Minibinder mutations against a ribonuclease P protein component

The ribonuclease P protein component from a Chloroflexota bacterium posed a mixed chemical problem. Its site combined an exposed strand edge, whose backbone could take hydrogen bonds, with hydrophobic side chains set among arginines and lysines. A binder covering such a surface has to bury the nonpolar parts while compensating the polar ones for the water they lose.

The target sequence was: MLPKRHRLTRSQDFTRARRFGRSSGSTLIALYLLPVRSSDIRIGFSVSKKIGKATIRNRVKRRMREAVRCHLPKLKPGQDLVFIARPAAAQASYGDLAEAIAHLLRRRGALVERMERAPNA

The starting binder, 89 residues long, was: MKELYKKLRKEIKELKKEKKKHGYKPNVHLGRIIFDGEPWLRVAIRISKKFLRKNKKVRKIIKKIRKLAKEIAKKEGIGFIFVVALYSD

In silico complex, binder last:
């Protein structure tokens, strides 16, 4: 388990990503992305209390985590990502959430996406 | 543990060198993902399908990298992601 200080630092990192990172959004999900110099990647999730009761918020968070998990192998290094569920996410299907997440990740260039061609040598 | 990381970094450096020698960008990444507080060790390699198929030395290096990184993740008790993303050129 991470030490107490590291958990607090992660919270500050998420706040920094939201304040200073580039934002991108859809009707369901906002994505904040902050480039960092480390090769590490930090991913966090937030669900507005406006979405509903704790059970609904927990379900939405779980679905977002699952939808992001499949992209972990392809994420570019050196970025902090914060996904924030908007109120409409409570009533969205899993497929809509997953598509929104994939779209946001592509639009922000968060994934290793290019076919690398050999340069003329 | 330091010795395993040293070996892993050496093999990654060798893979980058082989790719560069044949005109490819390195595109080998070793890092951690903190996924909602859960730590994972990730190695991500993007490589030409043709180059990988034709180069036995490169295939051997990649196998060593996977083995070393998996051992490190096991000893640290964290998640492990190893990906070789192929592209056509």
């Amino acid at each position: 388990m991470l030490p107490k200080r590291h958990r607090l630092t992660r919270s500050q990192d998420f706040t920094r990503a939201r304040r200073f990172g580039r934002s991108s959004g859809s009707t369901l999900i906002a994505l904040y992305l902050l480039p960092v110099r480390s090769s590490d990647i930090r991913i966090g999730f937030s669900v507005s209390k406006k979405i509903g009761k704790a059970t609904i918020r927990n379900r939405v968070k779980r679905r977002m985590r699952e939808a992001v998990r499949c992209h972990l192998p392809k994420l570019k290094p050196g970025q902090d990502l914060v996904f924030i569920a908007r109120p409409a996410a409570a009533q969205a299907s899993y497929g809509d959430l997953a598509e929104a997440i994939a779209h946001l990740l592509r639009r922000r260039g968060a994934l290793v996406e290019r076919m690398e061609r050999a340069p003329n040598a | 543990m330091k010795e395993l990381y040293k070996k892993l970094r050496k093999e990654i450096k060798e893979l980058k060198k082989e790719k560069k020698k044949h005109g490819y960008k390195p595109n080998v990444h070793l890092g951690r993902i903190i996924f909602d507080g859960e730590p994972w060790l990730r190695v991500a390699i993007r490589i030409s399908k043709k180059f990988l198929r034709k180069n036995k030395k490169v295939r051997k290096i990649i196998k060593k990298i996977r083995k070393l990184a998996k051992e490190i993740a096991k000893k640290e008790g964290i998640g492990f992601i190893f990906v070789v993303a192929l592209y056509s050129d």

All structures and effects described here came from computational prediction, and none was measured. In the starting model, the binder's first strand paired with the target backbone at Ile41 and Ile43, while its second and third strands met the region around target Leu72 and Pro73. Each design was built on the current lead, initially this starting binder, and compared with it.

With Asp36Tyr+Tyr87Ile in the sequence, predicted affinity was much lower. Binder Asp36, in the loop after the first strand, had paired its backbone with target Ile43 and formed salt bridges to Lys61 and Arg65. Binder Tyr87, on the third strand, had rested against target Met115 and Glu116. The variant could not be placed reliably. Losing a carboxylate beside basic residues was a plausible cause, although the two mutations were not tested apart.

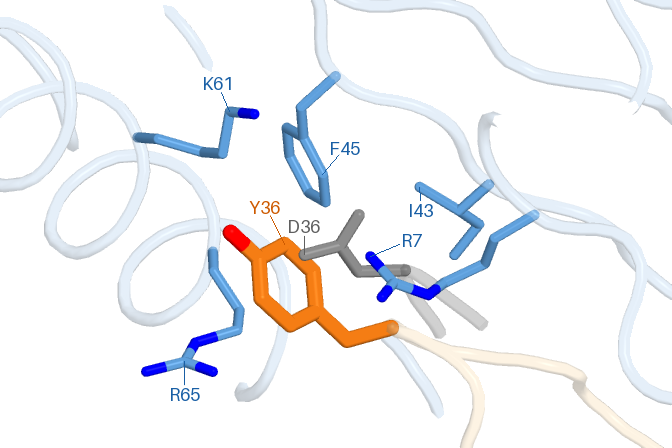
Asp36Tyr near target Lys61 and Arg65, with the old side chain in gray, the new one in orange and target residues in blue. Throughout, dashed lines are the polar contacts of just the one model drawn; some don't hold up in repeat predictions, and the text doesn't count them.

Gly31His was evaluated next, and the result was modelled as a far looser binder than the current lead. Binder Gly31, in the first strand, had only grazed target Ser39 and Asp40. No dependable complex emerged with histidine, which suggested that glycine's lack of a side chain let the chains approach closely here.

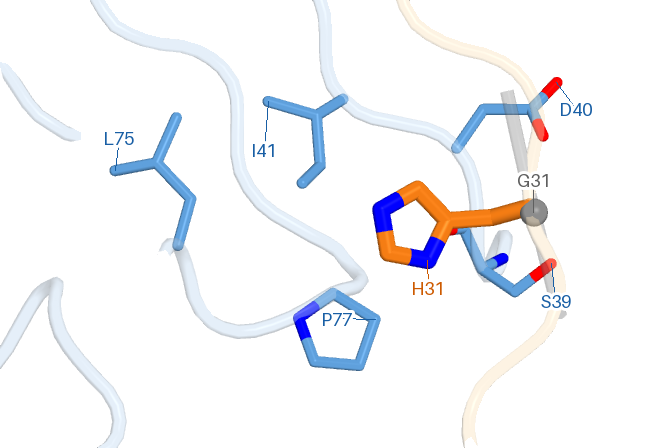
Gly31His laid onto the earlier design's pose, near target Ser39, Asp40 and Ile41.

For Asp89Ala, computed binding deteriorated relative to the current lead. This residue, at the binder's C-terminus, had made no persistent target contact, and the alanine variant's position on the target was uncertain. Removing negative charge might have weakened attraction to a basic protein, but the contacts did not explain the loss.

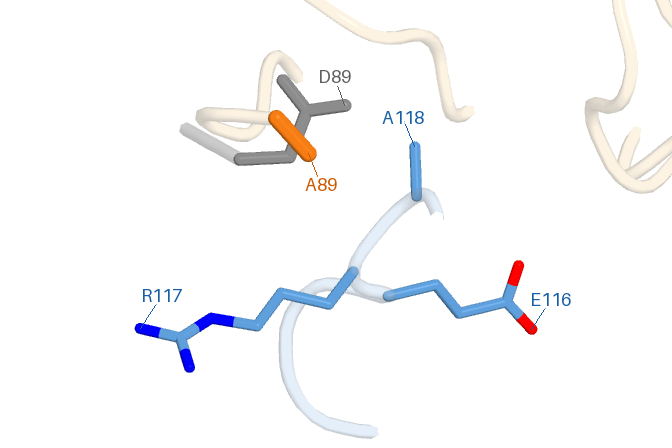
Asp89Ala, with target Glu116, Arg117 and Ala118.

The predicted consequence of Ile33Leu+Ile34Tyr for complex formation was a gain, and this design became the current lead. On the binder's first strand, Leu33 kept isoleucine's contacts with target Ile41 and Leu72 and also reached Ile43. Binder Tyr34 preserved the backbone hydrogen bonds to target Ile41 and Ile43 and still lay against target Arg42. The binder's own Arg42 gained contact with target Ile41. Leucine branches farther from the backbone and may have fitted the hydrophobic patch better, while tyrosine offers arginine an aromatic face. Either could have contributed.

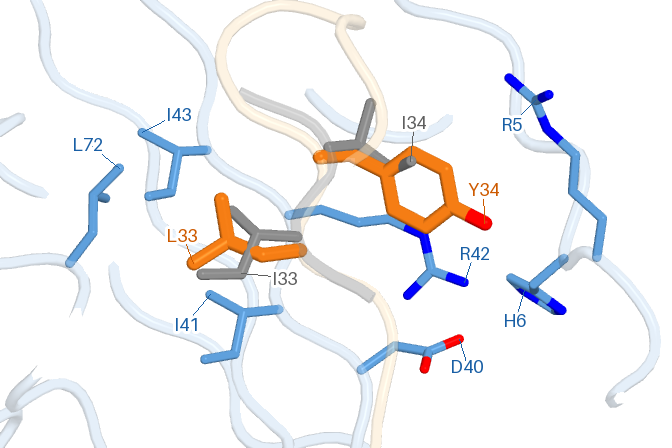
Ile33Leu+Ile34Tyr, with target Ile41, Arg42, Ile43 and Leu72.

The Glu3Asp+Arg42Gln variant was expected to bind more weakly than the current lead. Binder position 3, in the first helix, had no lasting target contact in either form. Binder Arg42, on the second strand, had hydrogen-bonded to the backbone of target Leu72, Pro73 and Leu75, whereas glutamine only brushed this region. The binder shifted, gaining contacts from its His29 to target Ser39 and its Trp40 to target Arg69, while its Arg46 left target Val112. Glutamine was probably too short to replace arginine at the carbonyls that end the target helix.

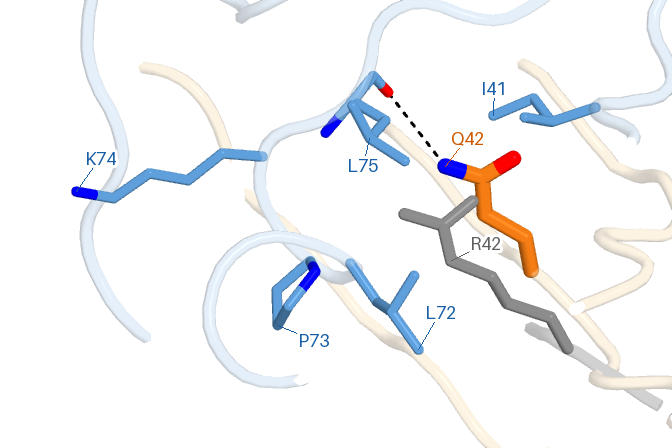
Arg42Gln, with target Leu72, Pro73 and Leu75.

Once Phe35Ile was introduced, predicted affinity fell sharply. Binder Phe35 had extended from the first strand to lie between Ile43 and Phe45 of the target strand and Arg65, Val68, Arg69 and Leu72 of the target helix. The isoleucine variant had no well-defined binding mode. Hydrophobicity alone appeared insufficient, perhaps because a short, branched side chain could not fill the space occupied by the flat ring.

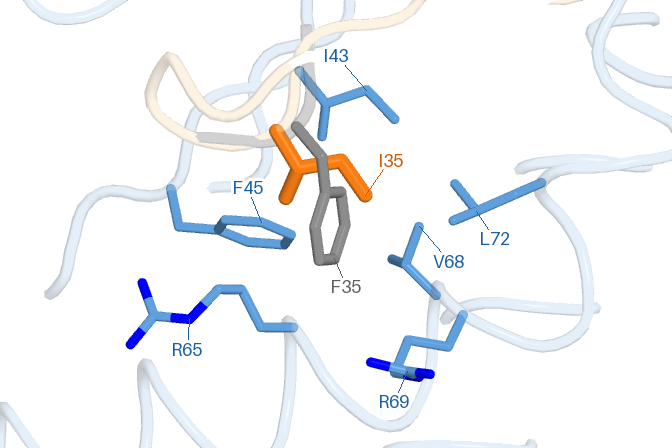
Phe35Ile among target Ile43, Phe45, Val68 and Leu72.

The design carrying Arg42Trp+Asp89Trp was modelled as a much looser binder. In the current lead, binder Arg42 bonded to the target backbone around Pro73, and binder Asp89 now formed a salt bridge with target Arg117. Tryptophan could reproduce neither arginine's spread of hydrogen-bond donors nor aspartate's charge. With no trustworthy structure for the variant, the loss could not be assigned to either mutation.

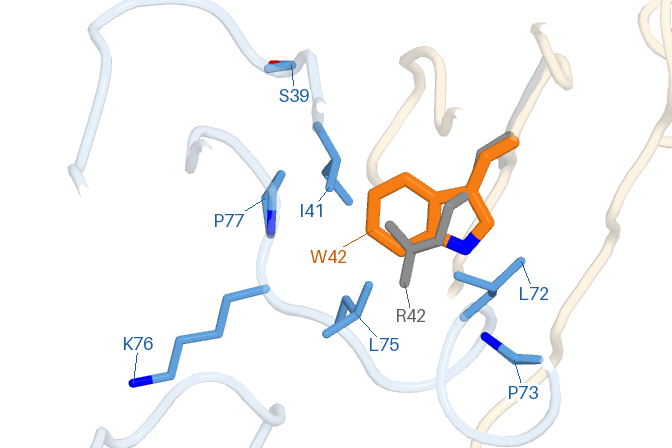
Arg42Trp superposed on the earlier design's pose, near target Leu72, Pro73 and Leu75.

With Arg9Ile+Asn27Lys, computed binding held roughly steady, and the mutations were not kept. Binder position 9 lay in the first helix and position 27 in the following loop, and neither engaged the target consistently before or after. Binder Trp40 picked up a contact with target Arg69, without evident benefit.

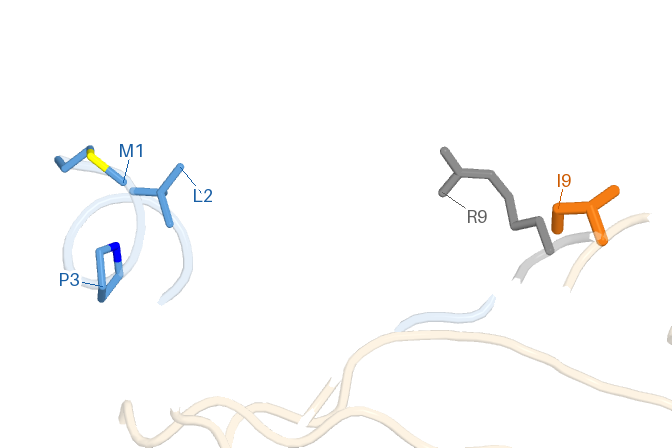
Arg9Ile, with target Met1, Leu2 and Pro3.

Leu33Phe brought a large predicted loss in complex formation. Binder Leu33 had nestled against target Ile41, Ile43 and Leu72, and the phenylalanine variant could not be positioned with confidence. Since this patch had accommodated both isoleucine and leucine, the ring was probably too bulky to fit while the strands stayed paired.

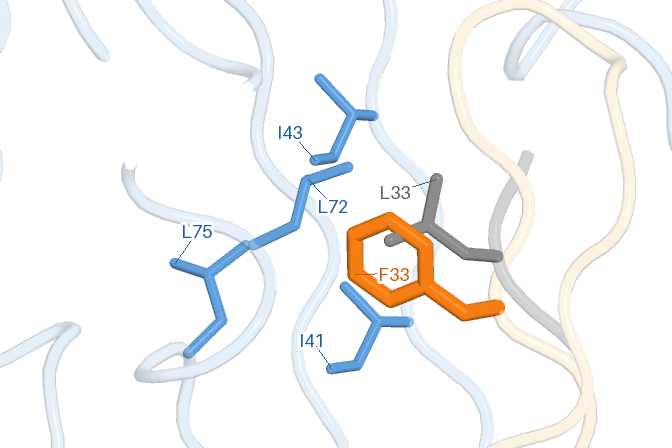
Leu33Phe beside target Ile41, Ile43, Leu72 and Leu75.

The Lys25Arg+Leu86Gly variant was expected to bind about as tightly as the current lead, which stayed in place. Binder Lys25, in a loop, had skimmed target Arg117 and Ala118, and arginine found no stable partner. On the binder's third strand, Leu86 had marginal contact with target Arg114, as did glycine with Arg114 and Glu116. Binder Trp40 again gained contact with target Arg69. Neither replaced side chain seemed to have contributed much.

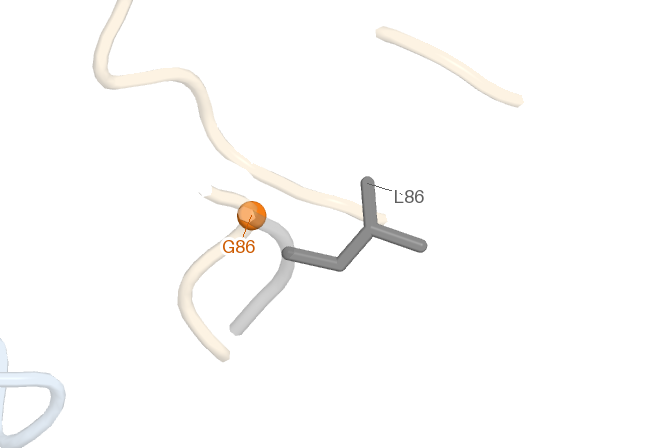
Leu86Gly, with no target residue close enough to be drawn.

With Pro39Ile in the sequence, predicted affinity was higher, and the mutation was carried forward. Binder Pro39, early in the second strand, had only a glancing contact with target Arg5. Isoleucine settled against target Leu2, and neighbouring binder Glu38 gained a salt bridge to target Arg69. The new hydrophobic contact may have helped, as may restoring a backbone NH and replacing proline with a residue well suited to strands.

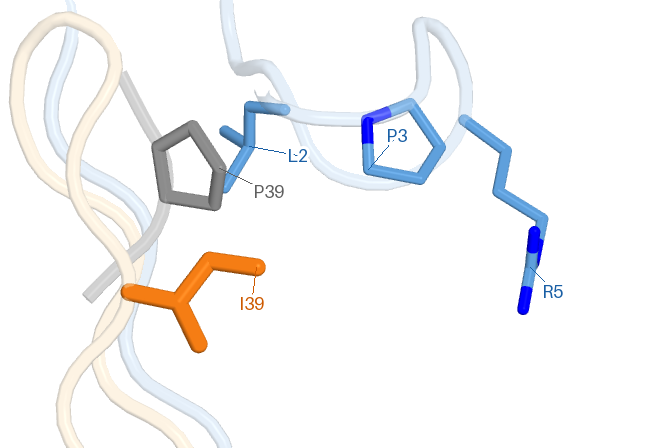
Pro39Ile, with target Leu2, Pro3 and Arg5.

Evaluation of Arg32Val+Leu33Ile gave a far looser predicted binder, with no reliable bound arrangement. Binder Arg32 had used its backbone to hydrogen-bond with target Asp40 and Ile41, while binder Leu33 lay against target Ile41 and Leu72. Valine could in principle make the same backbone bonds, and isoleucine merely restored the starting residue, so the contacts did not readily explain so large a loss. Arginine's charge near target Asp40 may have mattered.

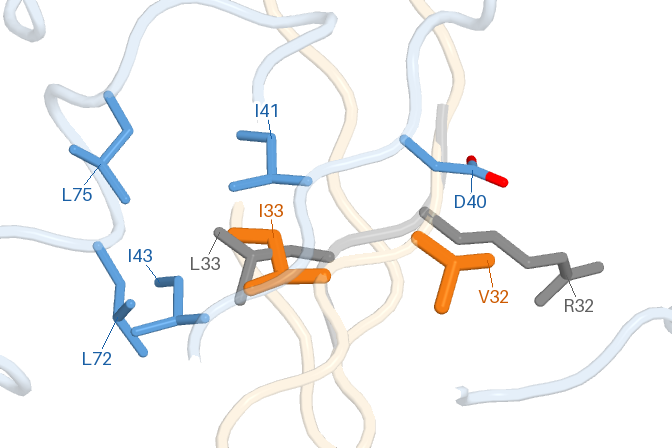
Arg32Val+Leu33Ile, with target Asp40, Ile41 and Leu72.

For His29Tyr+Arg42Val, computed binding deteriorated severely. Binder His29, on the first strand, had leaned on target Pro77, and binder Arg42 had bonded to the backbone of target Leu72, Pro73 and Leu75. The variant yielded no convincing complex. Valine's side chain cannot donate hydrogen bonds, which fitted the earlier losses at position 42, though the larger ring at position 29 could also have interfered.

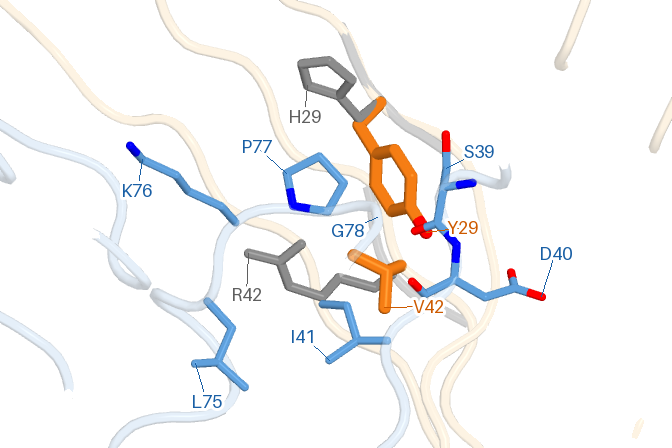
His29Tyr+Arg42Val laid onto the earlier design's pose, near target Ile41, Leu75 and Pro77.

The modelled effect of Ala44Tyr+Lys63Arg on complex formation was a gain, making this the current lead. Binder Ala44, on the second strand, had made no regular target contact, whereas tyrosine reached target Val112. Binder position 63, in the third helix, had no sustained contact as either lysine or arginine. The added packing from the ring was the likelier explanation, but it was not tested alone.

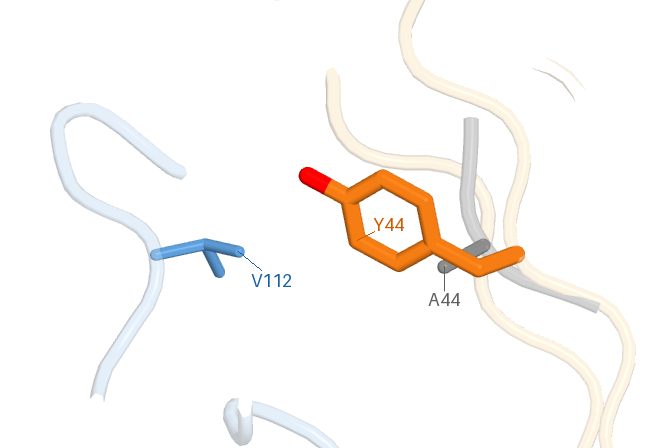
Ala44Tyr, with target Val112.

The Trp40Tyr+Val83Thr variant was expected to bind more tightly, and both mutations were kept. On the binder's second strand, Trp40 had only lightly met target Arg69 and Leu72, while the smaller tyrosine packed against Leu72. On its third strand, Val83 had rested on target Pro73. Threonine, similar in shape but bearing a hydroxyl, hydrogen-bonded to that residue's backbone and contacted target Met115. Binder Ala85 also gained contact with target Val112, while binder Tyr34 lost contact with target His6. Better ring fit and the new hydrogen bond were both plausible contributors.

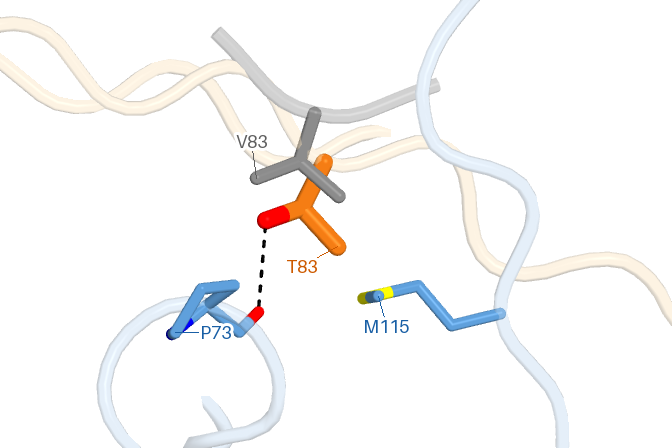
Val83Thr, with target Pro73 and Met115.

Once His22Asn+Arg42Phe was in place, predicted affinity was far lower. Binder His22, in the first helix, had no consistent target partner, whereas binder Arg42 had lain against target Ile41 and bonded to the backbone of Pro73 and Leu75. The variant's placement was unresolved. Phenylalanine's side chain has no hydrogen-bond donor, so loss of those bonds was again the most likely cause.

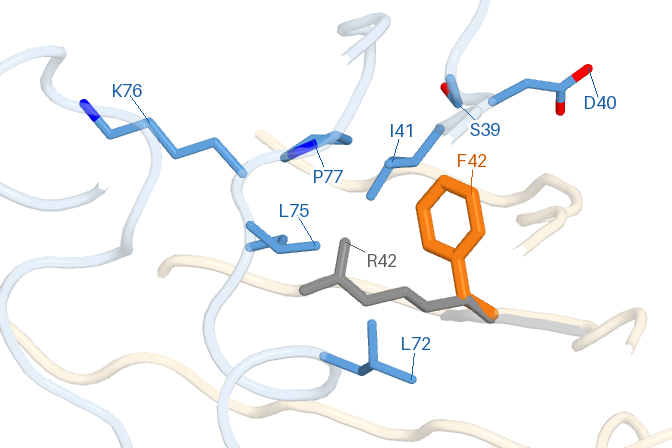
Arg42Phe superposed on the earlier design's pose, near target Ile41, Leu72 and Leu75.

The design carrying Arg32Ser+Phe35Gln was modelled as a much looser binder than the current lead. Binder Arg32 had taken part in the strand pairing at target Asp40 and Ile41, and binder Phe35 had filled the space between target strand and helix. No credible complex was obtained. A polar amide probably suited that largely hydrophobic space poorly, although serine may also have weakened the binder's strand.

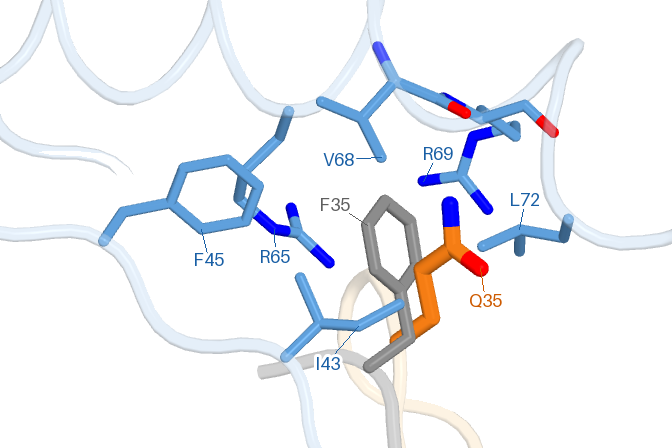
Phe35Gln laid onto the earlier design's pose, among target Ile43, Phe45, Val68 and Leu72.

The best design overall carried Ile33Leu+Ile34Tyr+Pro39Ile+Trp40Tyr+Ala44Tyr+Lys63Arg+Val83Thr. It was predicted to bind far better than the starting binder, with a confidently modelled interface. Its sequence was: MKELYKKLRKEIKELKKEKKKHGYKPNVHLGRLYFDGEIYLRVYIRISKKFLRKNKKVRKIIRKIRKLAKEIAKKEGIGFIFTVALYSD

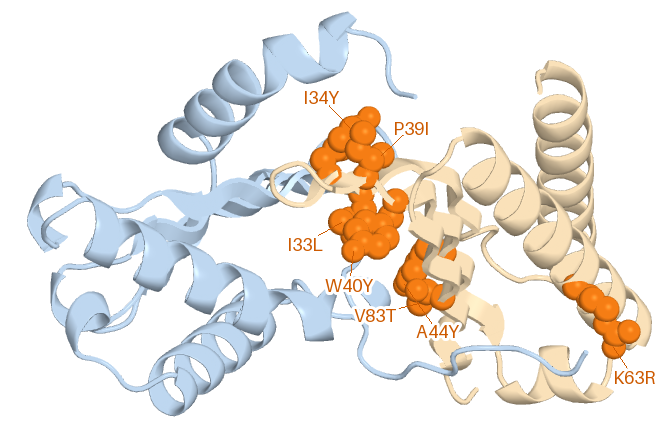
The whole final complex, with the target in pale blue, the binder in pale orange and side chains that differ from the start as orange spheres.

The predictions favored a binder whose residues 32 to 36 ran along the target's strand edge, pairing with the backbone of target Ile41 and Ile43. In and beside this stretch, the preferred binder residues were glycine at 31, a medium aliphatic side chain at 33 (leucine, alongside Tyr34) and phenylalanine at 35, between the target's strand and helix. Acidic binder residues at 36 and 38 complemented target Lys61, Arg65 and Arg69. Binder Arg42 supplied a long hydrogen-bond donor to the target backbone at Pro73 and Leu75, and every design that replaced it fared worse, although each also carried another mutation.

Around that core, the predictions favored isoleucine over proline at binder position 39, even though its contact with target Leu2 did not persist in the final model. Tyrosines at binder positions 40 and 44 and threonine at 83 arrived in favorable pairs of mutations, as did Arg63, which reached target Ala121 in the final model. The clearest things to avoid in the binder were bulk at 31, an aromatic ring at 33 and loss of the ring at 35. Removing Asp89 was also disfavored, for unclear reasons, and the paired mutations argued for keeping Arg32, Asp36 and especially Arg42.